# Redesigning a Nanobody Against a Peptidase S24/S26 Domain

A tryptophan on a strand of the target, beside a loop containing a histidine, a leucine and two prolines, is the most distinctive feature of this site. Around it lie charged residues and a small patch of glycine and valine, so a binder meets greasy, aromatic and charged surfaces at close quarters. The target is a Peptidase S24/S26A/S26B/S26C domain-containing protein from *Zhengella mangrovi*. The binder is a nanobody, numbered sequentially rather than by an antibody scheme.

Target sequence: MFPAIEDGSLIYYSRHLPPDVMVNQRAVVQLADGRVFVKIIRPGSRPGFWTLQSVNAQYADILDVVVEWAAPIDWIKPRG

Starting nanobody sequence: EVQLVESGGGLVQAGGSLRLSCVASGITISTNSLAWYRQPPGNERDWVATIFRGELFYADSVKGRFTVSRDNAKNTLYLQMNSLEPEDTATYYCWDRNNRIWGQGTLVTVSS

This is the structural model for those sequences.
Amino acid sequence: MFPAIEDGSLIYYSRHLPPDVMVNQRAVVQLADGRVFVKIIRPGSRPGFWTLQSVNAQYADILDVVVEWAAPIDWIKPRG
Amino acid sequence: EVQLVESGGGLVQAGGSLRLSCVASGITISTNSLAWYRQPPGNERDWVATIFRGELFYADSVKGRFTVSRDNAKNTLYLQMNSLEPEDTATYYCWDRNNRIWGQGTLVTVSS
Repeated sequence: MFPAIEDGSLIYYSRHLPPDVMVNQRAVVQLADGRVFVKIIRPGSRPGFWTLQSVNAQYADILDVVVEWAAPIDWIKPRG
Repeated sequence: EVQLVESGGGLVQAGGSLRLSCVASGITISTNSLAWYRQPPGNERDWVATIFRGELFYADSVKGRFTVSRDNAKNTLYLQMNSLEPEDTATYYCWDRNNRIWGQGTLVTVSS
């Protein structure tokens, strides 16, 4: 089980899945360049590509990217 | 020079079975993430199934009826489709996520 940090919260995950399984769900995602985010996975403009939406309106969506893997969130440890 | 070529589509009666093949050339697919998608007439291309890191994943609409397999010696991905329904009518495409290559598609028509 691996943690990630989002807004100071720890987000734990343990499985790497194809993004197709996680459509319309909040997930930990890795992009082709290695960056890891917590995003809502939406279909992109064409099959095989994805739009990654932030739950926080302060952050821009990431449009039409390839997702290397998506992970269901096992557990969140809130900050504070 | 890299291509994926689907075959095995055709007309089949509801309740029937069909096996699609996707033959890769110019690449070796043995460790790749591969998927089947389908595009029903007049609709968007929908995900059907994926092989990803040795695991198989299926859309809810095909679970229990469709099976993905891979024959590494033939560099071929298969989709076995059983208990076909008219709603399965579509052009079926294979997708290699590692190389970002689509096949050209093979048409499956399921008649009632």

The tryptophan is the target's W69. In the starting design, the binder's F52 packed on it and on the target's H16, L17 and P18. Nearby, the binder's E55 formed a salt bridge with R15, and F57 covered L17, P18 and V21. Binder residues W95, R97 and R100 reached the target's G48, E68 and V66.

Both the structures and the effects described here were computed, by predicting each complex and scoring its interface; nothing was measured. Each design altered the running best, and its replacements were carried forward only if the predicted effect was positive.

## 1. F52Q and E55Y

Both replacements fell in CDR2, where F52 packed on the target's H16, L17, P18 and W69, and E55 paired with R15. The predicted effect was negative, and large. The binder's placement became unreliable, so no new contacts can be read. A likely reason is that glutamine has no aromatic face for W69 and tyrosine no charge for R15, but the two losses cannot be separated.

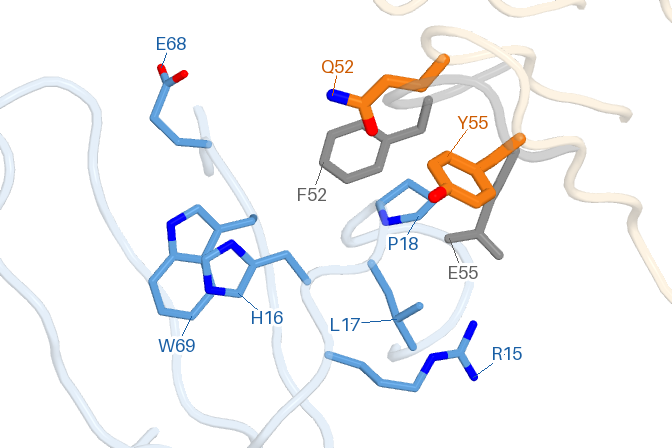
F52Q and E55Y modelled onto the earlier pose, with the old side chains in gray, the new ones in orange and the target's R15, H16, L17, P18, E68 and W69 in blue. Here and below, any dashes link polar atoms that lie close in one sampled model; the text goes by what most predictions agree on, which may be fewer bonds.

## 2. F52V and E55Y

This design kept the tyrosine at 55 but put a nonpolar side chain at 52. Again the predicted effect was strongly negative, and the running best stayed in place. The complex had no dependable predicted arrangement. Valine is greasy but smaller than phenylalanine and not aromatic, so it probably covered less of the target's L17, P18 and W69. E55Y, present in both designs so far, may have contributed as much.

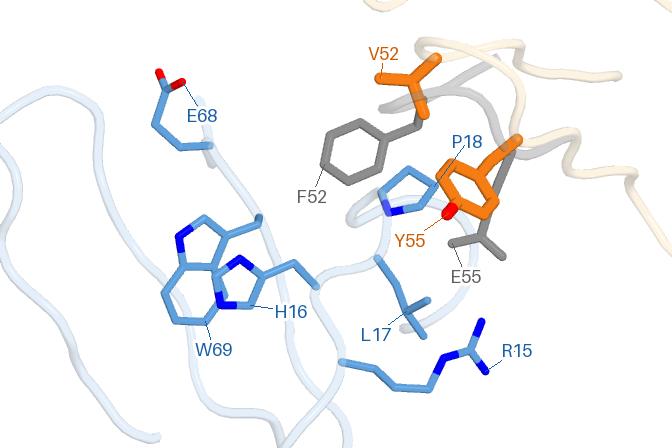
F52V and E55Y modelled onto the earlier pose, near the target's R15, H16, L17, P18, E68 and W69.

## 3. S33N and R97H

S33 sat in CDR1 without a steady target contact; R97, in CDR3, made a salt bridge with the target's E68 and hydrogen bonds to the backbone of V67 and E68. The predicted effect was positive, and both replacements were carried forward. Yet H97 only grazed V66, V67 and E68, and N33 touched nothing steadily. The binder's R100 now paired with E68, which may have made up for part of the loss, but the contacts do not fully explain the gain.

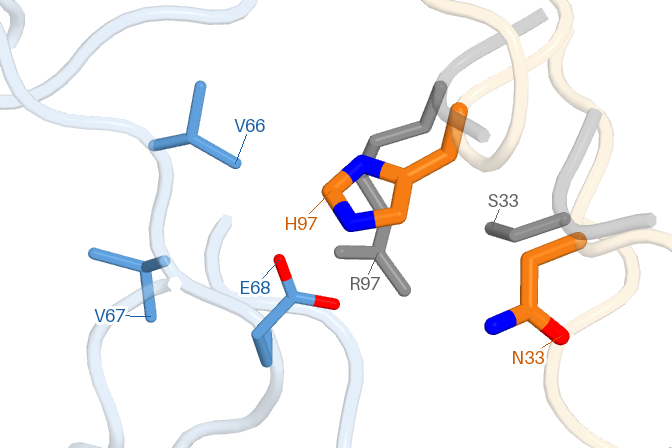
S33N and R97H, with the target's V66, V67 and E68.

## 4. R53S and R100Y

In the running best, R53 packed on the target's H16 and hydrogen-bonded to it, while R100 packed on V66 and held the salt bridge with E68. Replacing both had a predicted effect that was negative and large, with no trustworthy placement of the binder. Serine is much shorter than arginine, and tyrosine carries no positive charge to offer E68. Either change could have done the damage.

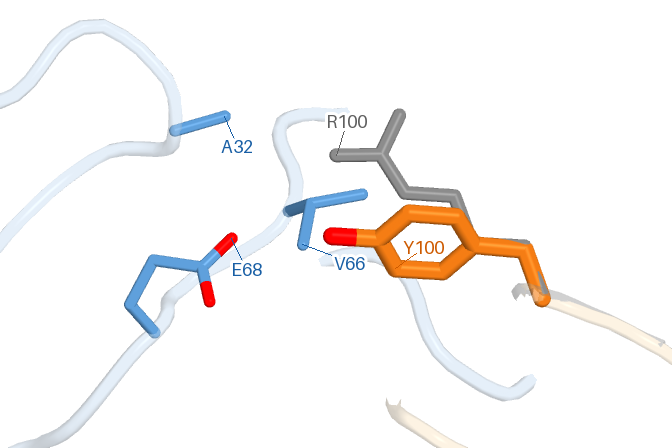
R100Y modelled onto the earlier pose, near the target's A32, V66 and E68.

## 5. F52P, F57L and W95F

Three hydrophobic residues gave way to other nonpolar ones: F52 and F57 in CDR2, and W95, which touched the target's G48 only lightly, in CDR3. Large and negative was the predicted effect, and the pose could not be trusted. Proline and leucine are both nonpolar but lack an aromatic ring, which suggests that greasiness alone did not suffice over L17, P18 and W69. The design does not show which replacement mattered most.

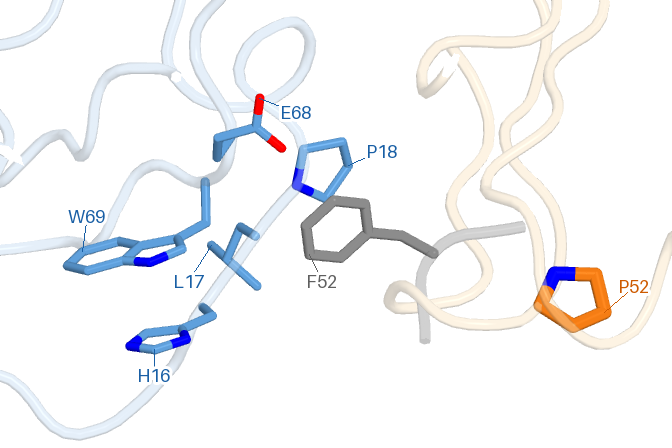
F52P modelled onto the earlier pose, near the target's H16, L17, P18, E68 and W69.

## 6. T50S and H97Y

T50, in CDR2, packed on the target's P18, and H97 was the weakly engaged histidine in CDR3. Here the predicted effect was positive, so the pair joined the running best. S50 still packed on P18. The clearer change was at 97, where the tyrosine packed on D20 and hydrogen-bonded to it. Tyrosine offers both a ring and a polar hydroxyl, a plausible source of the gain, though T50S was not tested separately.

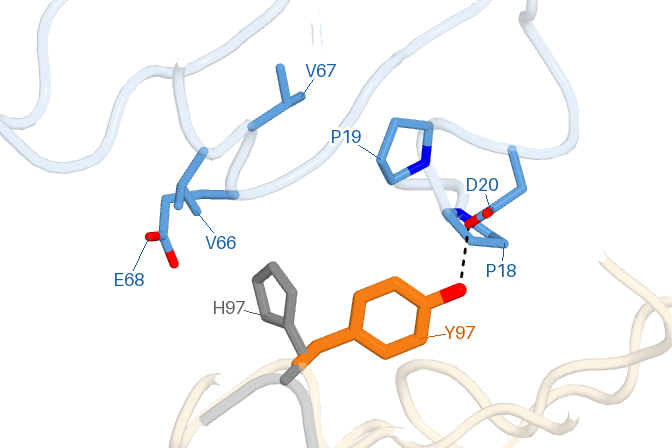
H97Y, with the target's P18, P19, D20, V66, V67 and E68.

## 7. S50T, R53K and Y97S

This design restored threonine at 50, exchanged one positive charge for another at 53, and shortened the side chain at 97. The predicted effect was negative by a wide margin. T50 still packed on the target's P18 and K53 on H16, although the hydrogen bond to H16 was gone. S97 lost all steady contact with D20. Serine is probably too small to replace tyrosine there, making Y97S the leading suspect, not a proven cause.

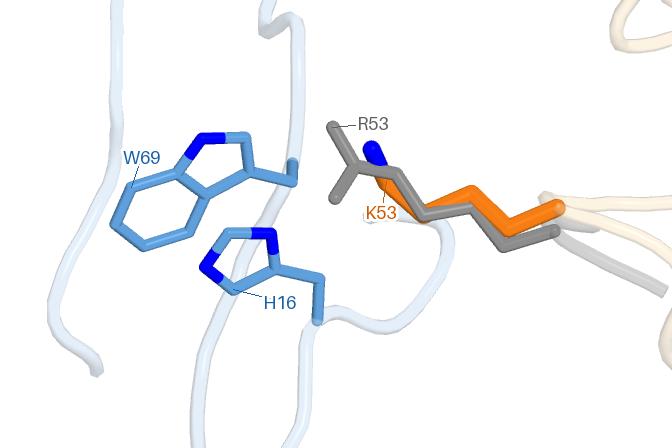
R53K, with the target's H16 and W69.

## 8. T31S, R53K and R100L

T31, in CDR1, had no steady target contact; R53 engaged H16; R100 packed on V66 and paired with E68. The predicted effect was positive, and all three replacements were kept. K53 now packed on both H16 and W69, while L100 held V66 but gave up the salt bridge. A greasy leucine suits a valine neighbor, which may have offset the lost charge pair. The separate contributions remain unknown.

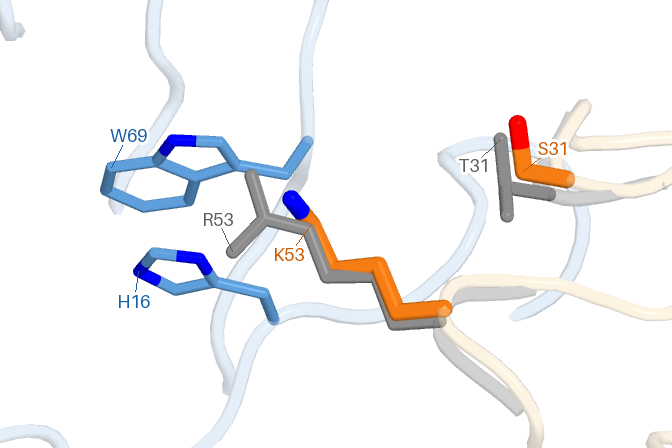
T31S and R53K, with the target's H16 and W69.

## 9. K53R and Y97R

One replacement returned arginine to position 53; the other put a positive charge at 97, facing the target's D20. A large negative effect was predicted. R53 recovered its hydrogen bond to H16 but lost W69, and R97 formed a salt bridge with D20 while packing on P19. On paper, opposite charges looked favorable. The contacts do not explain the size of the setback, though they show that an added salt bridge need not improve a design.

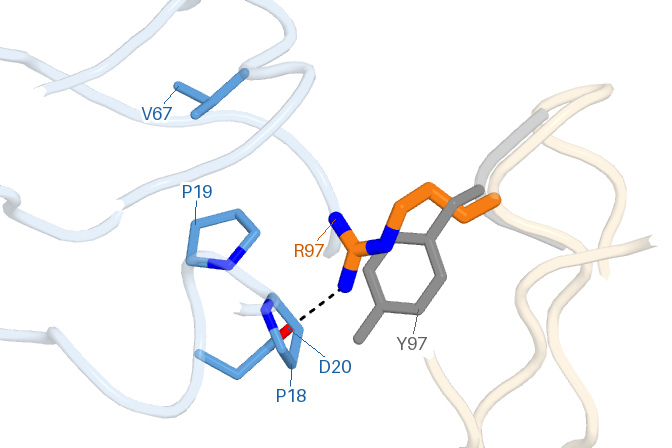
Y97R, with the target's P18, P19, D20 and V67.

## 10. F57A and L100T

F57 packed on the target's L17, P18 and V21, and L100 on V66. With both trimmed, the predicted effect was negative and large. A57 made only slight contact with P18 and V21 and none with L17, while T100 shifted from V66 to F49. Alanine is far smaller than phenylalanine, so lost hydrophobic cover is a reasonable explanation, although L100T may share the blame.

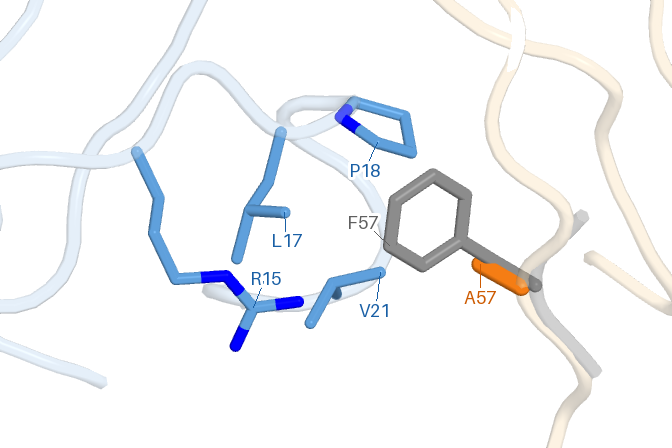
F57A, with the target's R15, L17, P18 and V21.

## 11. F52N and Y97E

Here a polar side chain replaced the phenylalanine over H16, L17, P18 and W69, and an acidic one replaced the tyrosine at D20. The predicted effect was heavily negative, and the binder had no reliable position. Asparagine lacks an aromatic ring, and glutamate would bring a second negative charge toward the target's D20. Both are plausible faults, and the design cannot rank them.

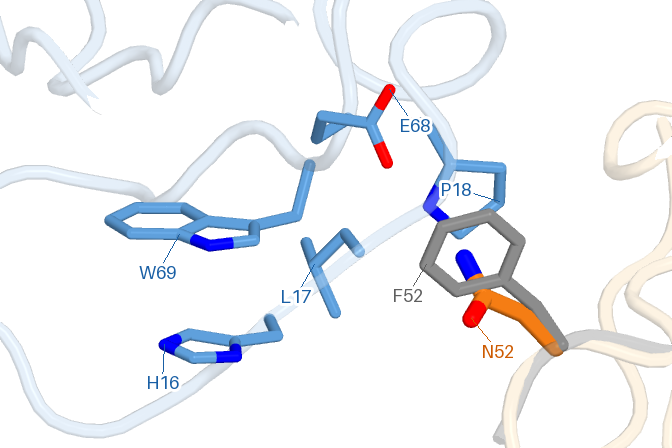
F52N modelled onto the earlier pose, near the target's H16, L17, P18, E68 and W69.

## 12. S50D and Y97V

S50 packed on the target's P18, and Y97 both packed on and hydrogen-bonded to D20. The predicted effect proved negative, again by a large margin, without a pose firm enough to interpret. Valine's side chain cannot form a hydrogen bond with D20, and aspartate places a charge near a nonpolar proline. Which of the two weighed more is unresolved.

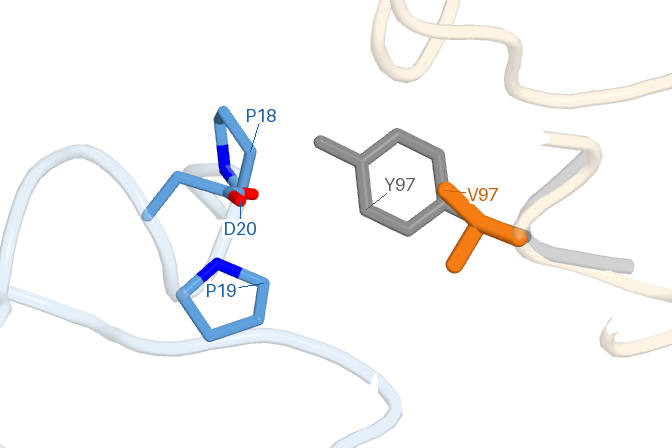
Y97V modelled onto the earlier pose, near the target's P18, P19 and D20.

## 13. S50T, F57Y and N99H

Two CDR2 replacements were joined by one at N99, a CDR3 residue without steady target contact. The predicted effect was negative, though less severely so than in most of the rejected designs. T50 kept P18, Y57 kept L17, P18 and V21, and H99 still touched nothing steadily. What disappeared was the salt bridge between the binder's E55 and the target's R15. That loss may account for the decline, but its trigger is unclear.

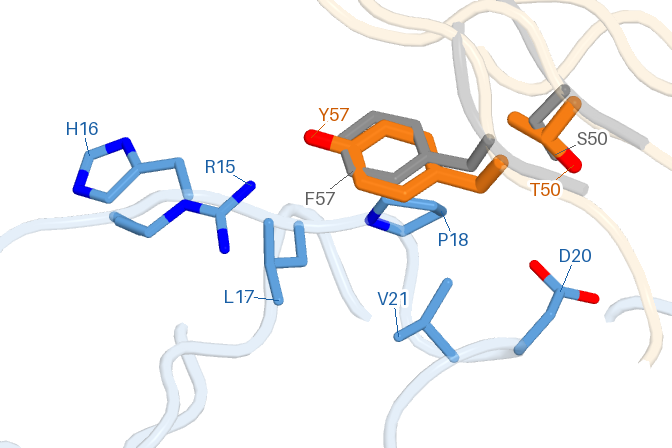
S50T and F57Y, with the target's R15, H16, L17, P18, D20 and V21.

## 14. F52W, F57L and W95Q

A larger aromatic entered at 52, leucine replaced the ring at 57, and glutamine replaced the tryptophan that packed on the target's G48. For this combination the predicted effect was negative and large, and the pose was too uncertain to yield contacts. Leucine and glutamine both removed aromatic surface, a likely handicap. The fate of W52 itself cannot be judged here.

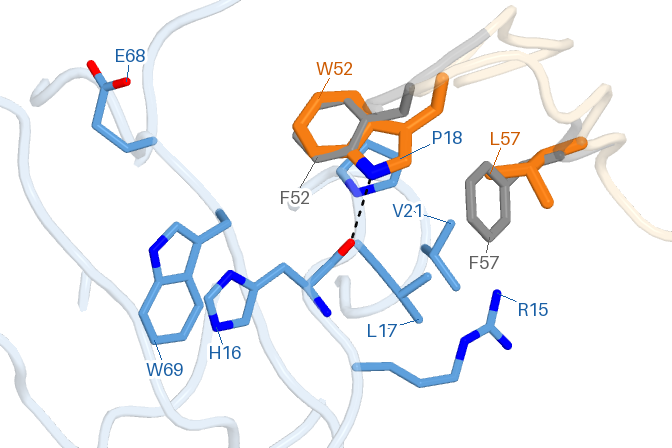
F52W and F57L, with the target's R15, H16, L17, P18, V21, E68 and W69.

## 15. S50W, F52Y and F57Y

Every replacement in this design introduced an aromatic residue into CDR2. Even so, the predicted effect was strongly negative, and the complex lacked a dependable arrangement. Tryptophan is far bulkier than serine and may have crowded the target's P18, while the tyrosines added polar hydroxyls to a largely greasy area. No single replacement can be blamed.

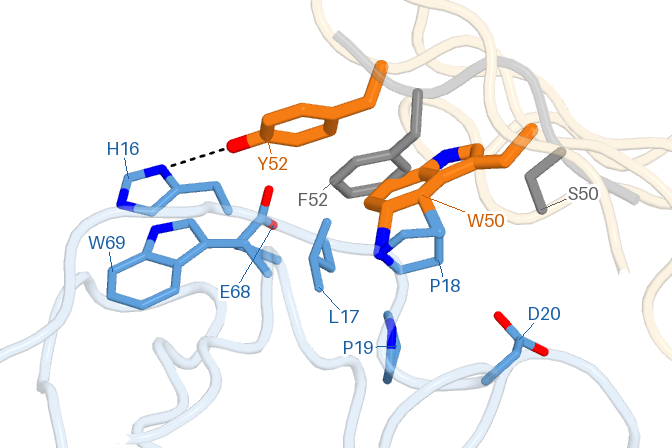
S50W and F52Y, with the target's H16, L17, P18, P19, D20, E68 and W69.

## 16. F52W, W95T and L100I

The running best offered F52 over H16, L17, P18 and W69, W95 on G48, and L100 on V66. Changing all three gave a large negative predicted effect. W52 gained P19 and E68 but lost H16; T95 lost G48; I100 kept V66 and added G48 and F49. Elsewhere, the binder's R45, S50 and K53 released P47, P18 and H16. The larger ring at 52 may have disturbed its neighbors, though W95T could also have contributed.

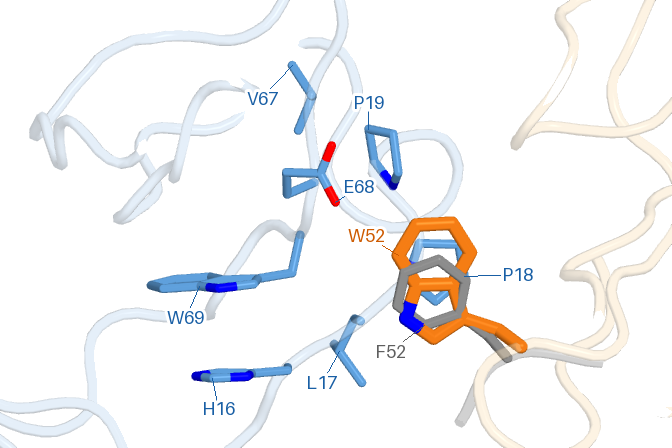
F52W, with the target's H16, L17, P18, P19, V67, E68 and W69.

## The resulting nanobody

The overall best was the eighth design, which carried T31S, S33N, T50S, R53K, R97Y and R100L relative to the start. Against that start, its predicted effect was positive and large, with moderate confidence in the modelled interface.

Final nanobody sequence: EVQLVESGGGLVQAGGSLRLSCVASGITISSNNLAWYRQPPGNERDWVASIFKGELFYADSVKGRFTVSRDNAKNTLYLQMNSLEPEDTATYYCWDYNNLIWGQGTLVTVSS

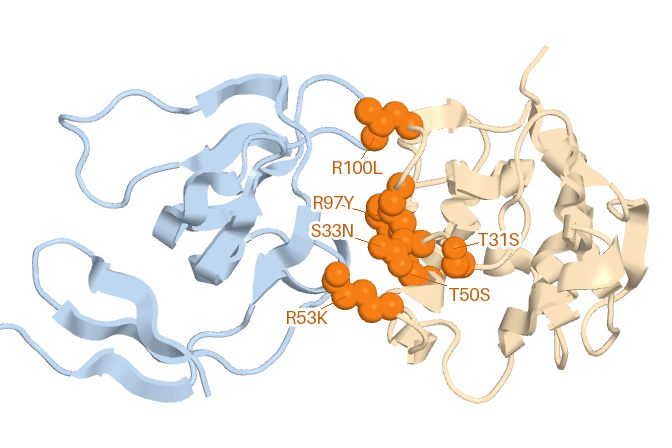
The whole final complex, with the target in pale blue, the binder in pale orange and the side chains that differ from the start as orange spheres.

## What this target wants from a binder

The predictions favor an aromatic core in CDR2. Position 52 did best as phenylalanine over H16, L17, P18 and W69: smaller, polar and even other aromatic side chains all appeared in rejected designs, though always alongside other changes. Position 57 also favors phenylalanine; alanine lost cover, and tyrosine kept the contacts without helping the design. Position 50 favors a small residue against P18. Serine and threonine both made that contact, while aspartate and tryptophan appeared only in rejected designs.

Around this core, a glutamate at 55 suits R15, and a long, positively charged residue at 53 suits H16, with lysine also reaching W69. At 97, tyrosine is favored for packing on and hydrogen-bonding to D20. Serine, valine, glutamate and arginine there all came with large predicted losses, so charge pairing alone is a poor guide. Position 100 favors leucine against V66, and tryptophan at 95 is worth keeping near G48, although neither was tested in isolation.

The main things to avoid are trimming the CDR2 rings, placing an acid near D20, and assuming that a new contact must improve the whole interface. Since nearly every lesson comes from combined replacements, single changes at 52, 55, 57 and 97 would be the most informative next tests.